Designing a minibinder against BLOC-1 subunit 5

The target is biogenesis of lysosome-related organelles complex 1 subunit 5, from Solitalea.

Target sequence: MNGTKQATDLHDEIAEWKNMVSLVRDELKGFNNSLQEVAKKSTSNDVKPFIEHFQNQFIRQNEVSDELFHDLKQVDKAVKLKAEGVEESEVDHLIENDQAALRDRTDSYQRIFNELKSEYNNFLTKHKN

Starting binder sequence: EEEEEEEEKEKLLRKLLKFVKRMMKRFLRFRADDEDDDDDDIKFMFDDFFQNLNFMLFLLLSA

A model of the two together, with the target as the first chain:
Amino acid sequence: MNGTKQATDLHDEIAEWKNMVSLVRDELKGFNNSLQEVAKKSTSNDVKPFIEHFQNQFIRQNEVSDELFHDLKQVDKAVKLKAEGVEESEVDHLIENDQAALRDRTDSYQRIFNELKSEYNNFLTKHKN
Amino acid sequence: EEEEEEEEKEKLLRKLLKFVKRMMKRFLRFRADDEDDDDDDIKFMFDDFFQNLNFMLFLLLSA
């Protein structure tokens, strides 16, 4: 009874985290598009290092996005097995150990993205040609 | 001048090849692990790959 309720609550929380990752991915797509437009309009040597910096950061953030989304799917698979009544110690350990770590990881992911977003918006303000 | 321009093109080409190699490795890894296909995840990975590929090609051809 309690294990089924905990699995259902974690499933809901993972769904929220997967949605957040999808929103970050959409925003990064938009940032990458706008960075490309900056690169098309400017051939300035002053701007080139910033273009390289943000391109690398967007690539790295999406690498982390892929890894986090994959791991969220794997834990949710274990959660679904638990809700279906599969009783294996490996499933129980995965659910109990990974919930707190996933929450911390998801919080850090969002914080790092918000910092990158702020940094990028400041760049756009200074180079709004 | 001409050497400097050639070095920048070589740097951009190395960056492009490294990116393609890393993305192909990620595609193969995640496809192999994902038995319950999530089309949205794969779509995001394809979009990210082609967006960055096109961007790097633009930078290379503009160098």
């Amino acid at each position: 009874m309690n294990g089924t309720k905990q699995a259902t609550d974690l499933h809901d929380e993972i769904a929220e985290w997967k949605n957040m990752v999808s929103l970050v991915r959409d925003e990064l797509k938009g940032f990458n598009n706008s960075l490309q437009e900056v690169a098309k309009k400017s051939t300035s040597n002053d701007v080139k290092p910033f273009i390289e910096h943000f391109q690398n950061q967007f690539i790295r953030q999406n690498e982390v996005s892929d890894e986090l989304f994959h791991d969220l799917k794997q834990v949710d698979k274990a959660v679904k097995l638990k809700a279906e009544g599969v009783e294996e110690s490996e499933v129980d350990h995965l659910i109990e150990n990974d919930q707190a770590a996933l929450r911390d990881r998801t919080d850090s992911y969002q914080r790092i993205f918000n910092e990158l977003k702020s940094e990028y918006n400041n760049f756009l303000t200074k180079h709004k040609n | 001048e001409e050497e400097e321009e050639e070095e920048e093109k070589e740097k951009l080409l190395r960056k492009l090849l490294k990116f393609v190699k890393r993305m192909m490795k990620r595609f193969l890894r995640f496809r192999a692990d994902d038995e319950d296909d999530d089309d949205d995840d794969i779509k995001f990975m394809f979009d990210d790959f082609f967006q960055n590929l096109n961007f790097m090609l633009f930078l290379l051809l503009s160098a």

All structures and effects on binding here are computed predictions, not measurements.

1. Q: True or false: the K11R/A63V mutant is predicted to bind less tightly than the starting design. A: False; it is predicted to bind more tightly, and becomes the working design. In the binder's first helix, Arg11 keeps lysine's salt bridge to target Glu52, and binder Lys15 gains one to the same glutamate. Loop position 63 makes no steady target contact before or after. Better charge pairing may explain the gain, though neither substitution is tested alone.

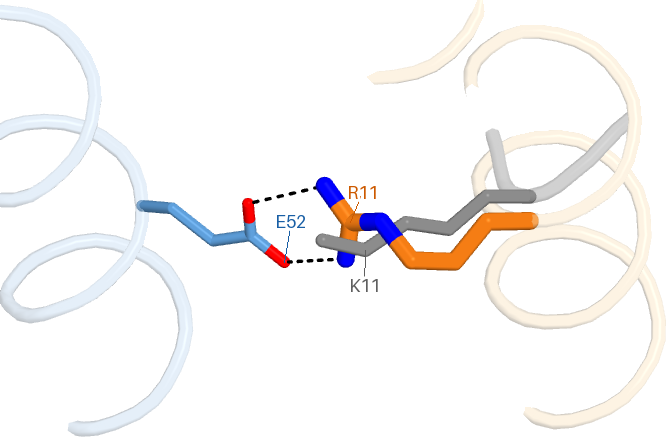
K11R beside target Glu52, with the old side chain gray, the new one orange and target residues blue. In every panel, a dashed line is a polar contact in that particular model; the discussion ignores those that don't recur across predictions.

2. Q: Would F30M with F55L hurt the working design's grip? A: No, predicted binding holds steady, and the pair is not adopted. In the first helix, Met30 gives up phenylalanine's packing against target Asp66, Glu67 and His70. In the second, Leu55 still meets target Leu35, Gln36 and Gln55, trading Ala39 for Ile51. Leucine seems greasy enough for this partly hydrophobic patch.

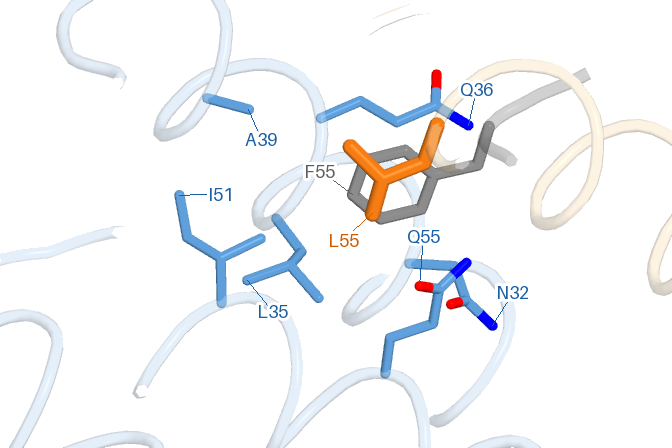
F55L with target Leu35, Gln36, Ala39, Ile51 and Gln55.

3. Q: Is the R26H/L59F mutant a poorer binder than the working design? A: Yes, it is predicted to be poorer. Binder Arg26 forms salt bridges with target Glu63 and Asp66 and a hydrogen bond to the Asn62 backbone. Histidine, shorter and mostly uncharged, merely rests against the two acids. That loss probably outweighs the new packing of binder Phe59 on target Ile51.

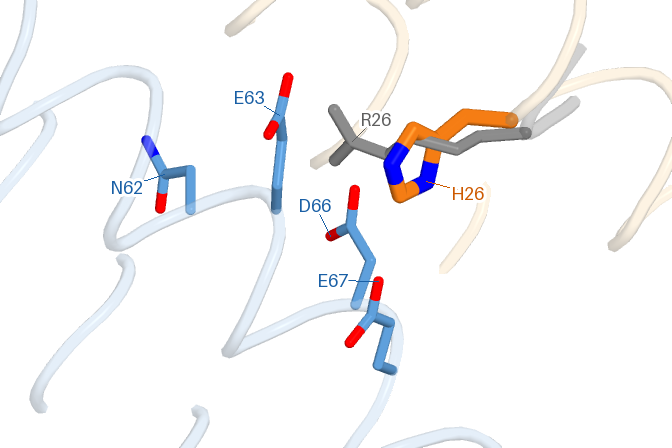
R26H with target Asn62, Glu63, Asp66 and Glu67.

4. Q: How does the F19N/M56N mutant compare with the working design in affinity? A: It is predicted to fall short. Binder Phe19 lies against target Ile59, which the small, polar Asn19 hardly reaches. Binder Asn56 replaces methionine's packing on target Gln55 with a hydrogen bond. Uncovering the hydrophobic isoleucine is a plausible cost.

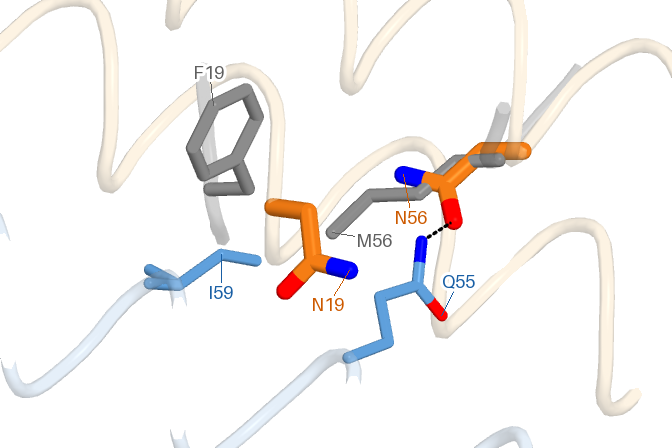
M56N and F19N with target Gln55 and Ile59.

5. Q: Imagine a mutant differing from the working design only by F30N and M56S. How would its affinity compare? A: Predicted affinity is roughly unchanged, and the working design stays. Binder Asn30 loses the ring's contacts, while Ser56 hydrogen-bonds to target Gln55. Neither original side chain looks essential, which points toward F19N as the likelier problem in the previous mutant.

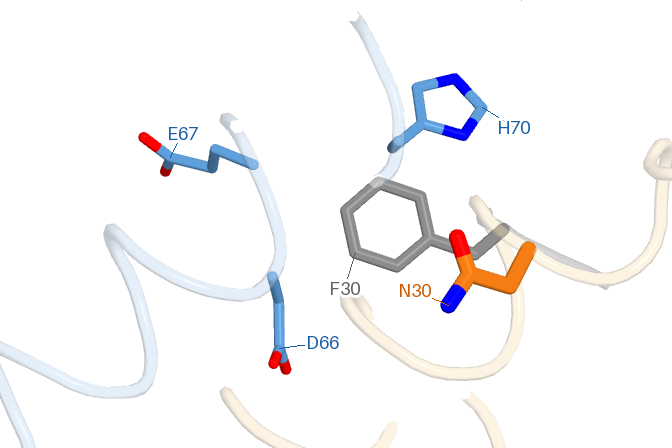
F30N with target Asp66, Glu67 and His70.

6. Q: What is the predicted effect of R22H, R26H and D48Y together? A: Negative, and strongly so. The two histidines keep some packing but give up the arginines' salt bridges to target Glu63 and Asp66. In the binder's second helix, Tyr48 rests on target Asn62 without aspartate's hydrogen bond. Removing two positive charges opposite an acidic stretch is probably much of the damage.

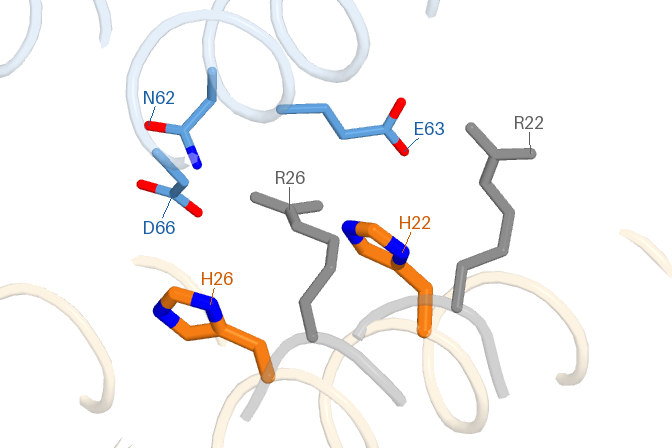
R26H and R22H with target Asn62, Glu63 and Asp66.

7. Q: True or false: the K15R/R26W/N52F mutant is predicted to bind less tightly than the working design. A: True, far less tightly. Binder Arg15 keeps the hydrogen bonds to target Gln55 and Asn56 but loses the Glu52 salt bridge. Trp26 exchanges arginine's polar contacts for packing on target Glu67. Binder Phe52 packs against target Asn32, Phe58, Ile59 and Asn62, but loses the hydrogen bond to Asn32. Added bulk apparently cannot repay these polar losses.

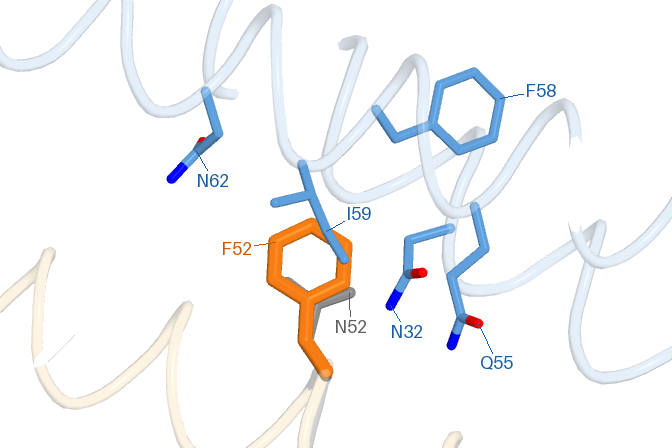
N52F with target Asn32, Phe58, Ile59 and Asn62.

8. Q: Would D47E, F55R and L59Q hurt the working design's grip? A: Yes, predicted binding weakens sharply. Binder Glu47 preserves the salt bridge to target Lys29, and position 59 remains only marginally in contact. Binder Arg55 hydrogen-bonds to target Asn32 but leaves Ala39 and puts a charge beside Leu35, a likely mismatch. Binder Lys15 also loses its hydrogen bonds.

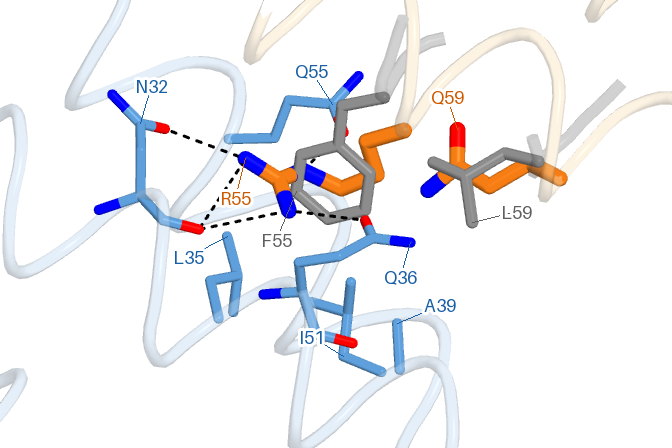
F55R and L59Q with target Asn32, Leu35, Ala39, Ile51 and Gln55.

9. Q: Is the F30Y/N52G/F55W mutant a poorer binder than the working design? A: Yes, a much poorer one in the prediction. Binder Tyr30 leaves phenylalanine's partners and only grazes target Lys73. Gly52 loses the hydrogen bond to target Asn32 and the packing on Ile59, and may loosen the helix. Trp55 keeps all of phenylalanine's partners and adds target Ile51, so its contacts do not explain the drop.

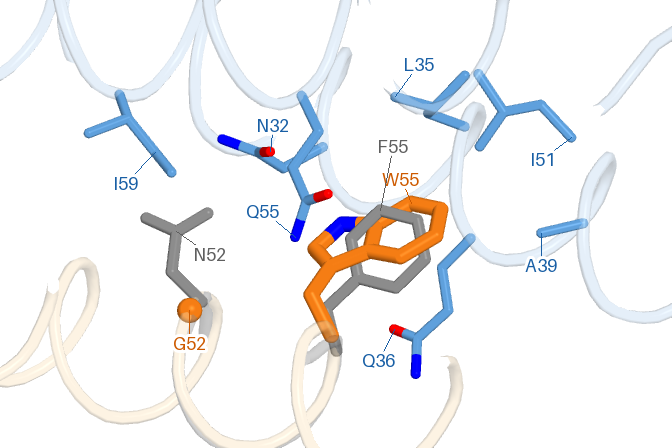
F55W and N52G with target Asn32, Leu35, Ile51 and Ile59.

10. Q: How does the F19Y/R26Y mutant compare with the working design in affinity? A: It is predicted to do better, and becomes the working design. Binder Tyr19 keeps a ring on target Ile59. Tyr26 loses arginine's salt bridges but packs against target Glu63 and Glu67 and hydrogen-bonds to Glu67. A long side chain with a hydrogen-bond donor at its tip may suit these acids even without charge, though the credit could belong to either tyrosine.

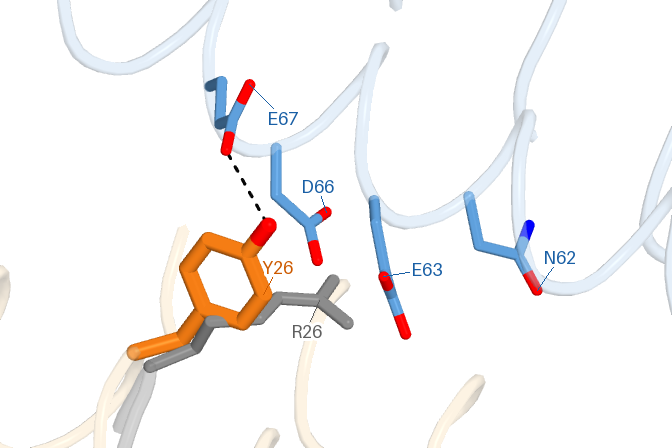
R26Y with target Asn62, Glu63, Asp66 and Glu67.

11. Q: Imagine the working design with only F30K and D41T added. How would its affinity compare? A: Predicted affinity is lower. In the binder's second helix, Asp41 bridges to target Arg25 and Lys73 and packs on Phe69; neutral threonine keeps only glancing contacts. Binder Lys30 just brushes target Asp66 and His70. Since position 30 has tolerated lost contacts before, the missing acid is the likelier cause.

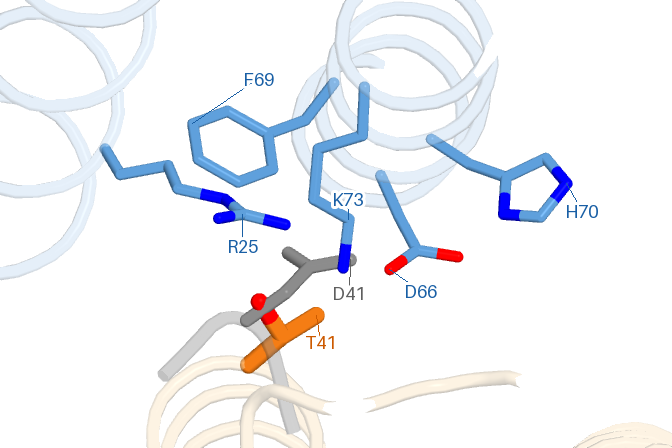
D41T with target Arg25, Asp66, Phe69 and Lys73.

12. Q: What is the predicted effect of F44M with Q51N? A: Neutral, so neither is adopted here. Binder Met44 packs on target Arg25 as phenylalanine does. The shorter Asn51 gives up contacts with target Lys29, Asn32 and Asn33 but hydrogen-bonds to Gln36. This polar surface seems to offer an amide alternative partners.

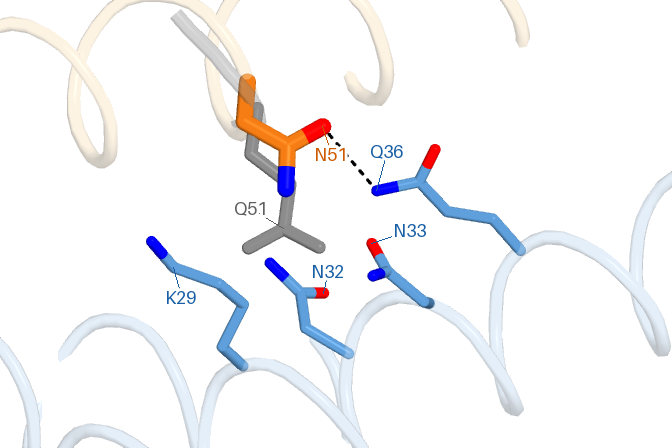
Q51N with target Lys29, Asn32, Asn33 and Gln36.

13. Q: True or false: the R11N/R22H mutant is predicted to bind less tightly than the working design. A: True. Binder Asn11 loses the salt bridge to target Glu52, and Lys15 loses its own as well. Binder His22 keeps a hydrogen bond and packing with target Glu63, but no salt bridge. Again, these acids appear to favor positive partners.

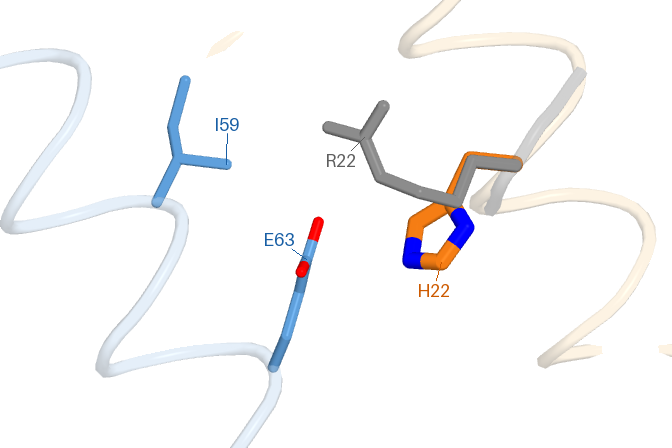
R22H with target Ile59 and Glu63.

14. Q: Would Y19R, Y26V and D37Y hurt the working design's grip? A: Yes, predicted binding is far weaker. Binder Arg19 still lies on target Ile59 and adds a salt bridge to Glu63, but little Val26 scarcely reaches Glu67. Loop position 37 has no steady contact either way. Lost reach at position 26 may contribute, as may the broken salt bridges from binder Asp41 and Asp47 to target Arg25 and Lys29.

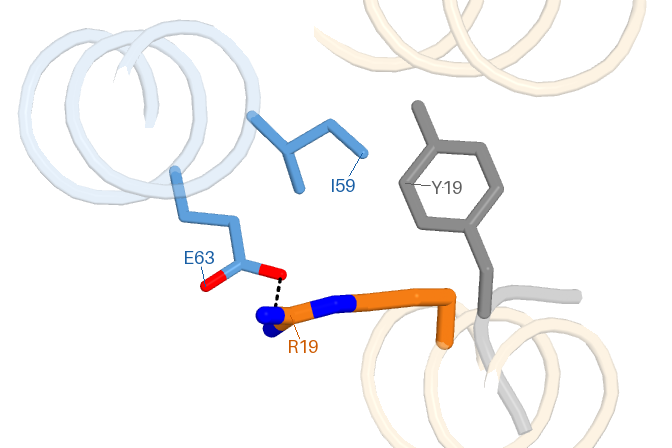
Y19R with target Ile59 and Glu63.

15. Q: Is the F30Y/F55Q mutant a poorer binder than the working design? A: Yes, it is predicted to be poorer. Binder Tyr30 retains packing on target Asp66 and His70. Binder Gln55 hydrogen-bonds to the backbone of target Asn32 but abandons the patch around Leu35 and Ala39. As with arginine here, a hydrogen bond seems a poor exchange for hydrophobic cover.

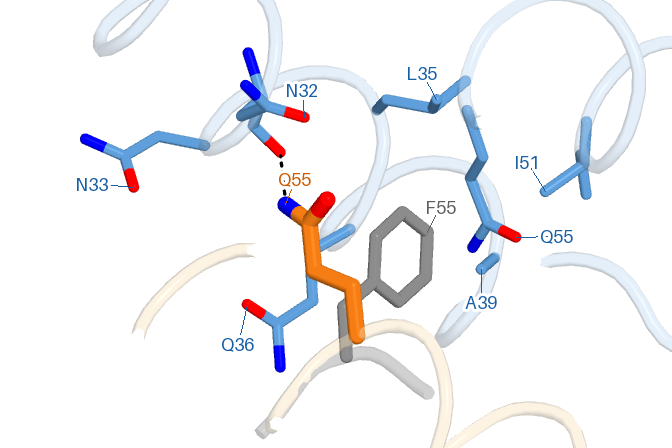
F55Q with target Asn32, Leu35, Gln36 and Ala39.

16. Q: How does the L12E/D33V mutant compare with the working design in affinity? A: It is predicted to fall far short. Binder Leu12 only skims target Glu52; Glu12 makes no steady contact and may be repelled by that acid. Binder Val33 packs on target His70 and Gln74 but loses aspartate's hydrogen bond to His70 and a backbone bond to Lys77. Binder Lys15 loses its hydrogen bonds too, so both ends of the first helix may suffer.

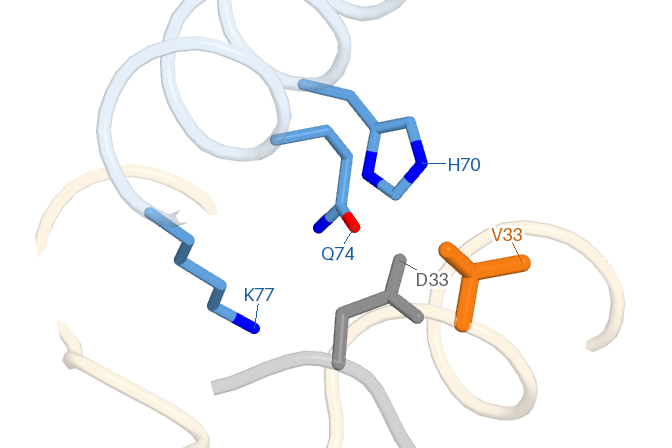
D33V with target His70, Gln74 and Lys77.

17. Q: Imagine the working design with only Y26R, F44M and D48G added. How would its affinity compare? A: Predicted affinity is higher, and this becomes the working design. Binder Arg26 forms salt bridges with target Glu63 and Glu67. Flexible Met44 extends the packing from target Arg25 to Val21 and Phe69. Gly48 removes a negative charge near target Asp66, perhaps easing repulsion and making room. F44M was part of a neutral pair earlier, so the gain may depend on the combination.

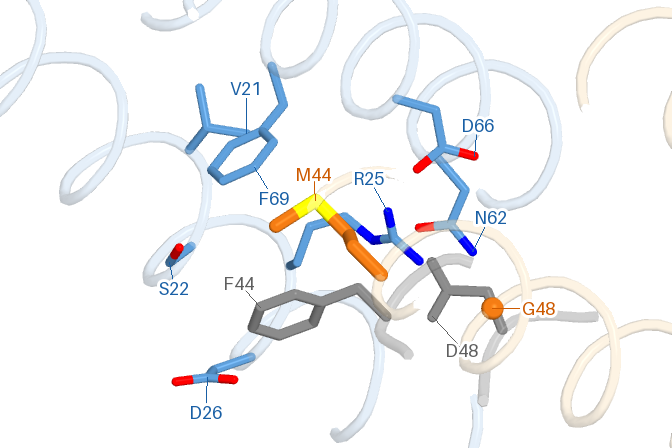
F44M and D48G with target Val21, Arg25, Asn62, Asp66 and Phe69.

18. Q: What is the predicted effect of M45A with Q51N? A: Neutral, and the working design stays. Binder Ala45 still packs against target Asp66, so methionine's length seems unnecessary. Binder Asn51 loses target Lys29 but hydrogen-bonds to Asn32 and Asn33, again suggesting that either amide serves.

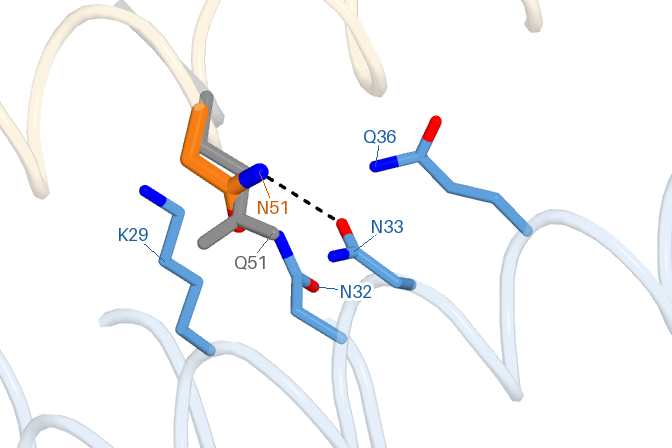
Q51N with target Lys29, Asn32, Asn33 and Gln36.

19. Q: True or false: the D34E/D38E mutant is predicted to bind less tightly than the working design. A: False; predicted binding is about equal, and the pair is not kept. Binder Glu34 retains the salt bridge to target Lys73 but loses a hydrogen bond to Gln74. In the loop, Glu38 keeps only its backbone bond to Lys73. Other nearby binder acids probably cushion these losses.

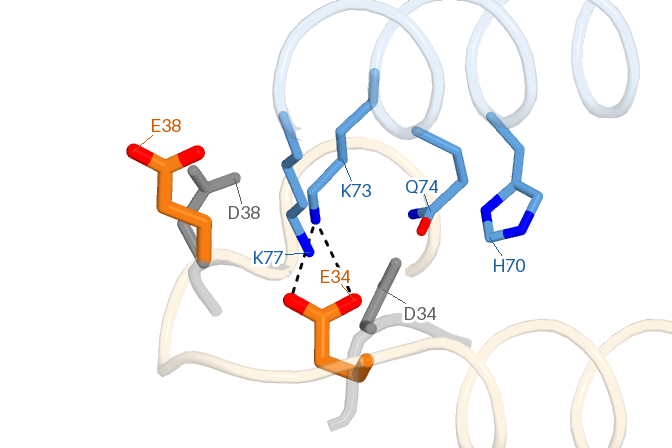
D34E and D38E with target His70, Lys73, Gln74 and Lys77.

The best design overall is mutant 17, which is predicted to bind far better than the start, with a confidently modelled interface. It carries K11R, F19Y, F44M, D48G and A63V, with position 26 back to arginine.

Final binder sequence: EEEEEEEEKERLLRKLLKYVKRMMKRFLRFRADDEDDDDDDIKMMFDGFFQNLNFMLFLLLSV

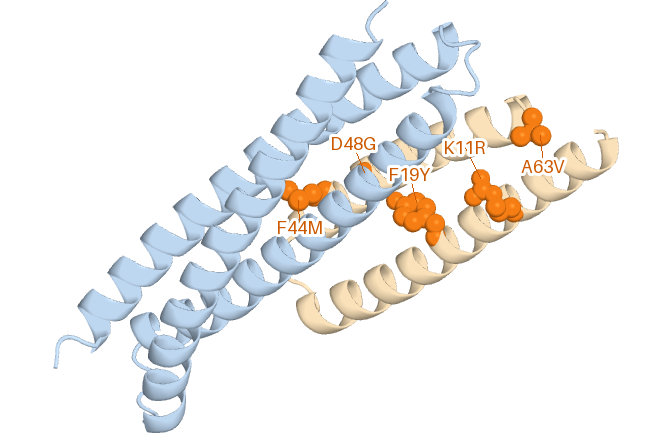
The final complex, with the target pale blue, the binder pale orange and side chains that differ from the start as orange spheres.

What does this target want? With every substitution made in combination, single-position lessons are inferences. The predictions favor a positive first helix, with binder Arg11 and Lys15 facing target Glu52, and Arg22, Arg26 and Arg29 facing Glu63 and Glu67. Tyrosine is also workable at 26. They favor acids around the binder's turn, notably Asp33 by target His70 and Asp41 by Lys73, plus Asp47 opposite Lys29.

The favored packing comes from an aromatic ring at binder position 19 over target Ile59, methionine at 44 against Val21, Arg25 and Phe69, and phenylalanine or leucine at 55 beside Leu35. Amides suit binder positions 51 and 52, and glycine suits 48, while 30, 45 and 56 appear more forgiving. The predictions discourage histidine at binder position 22, histidine, valine or tryptophan at 26, polar side chains at 55, loss of the acids at 33 and 41, and new negative charge near target Glu52.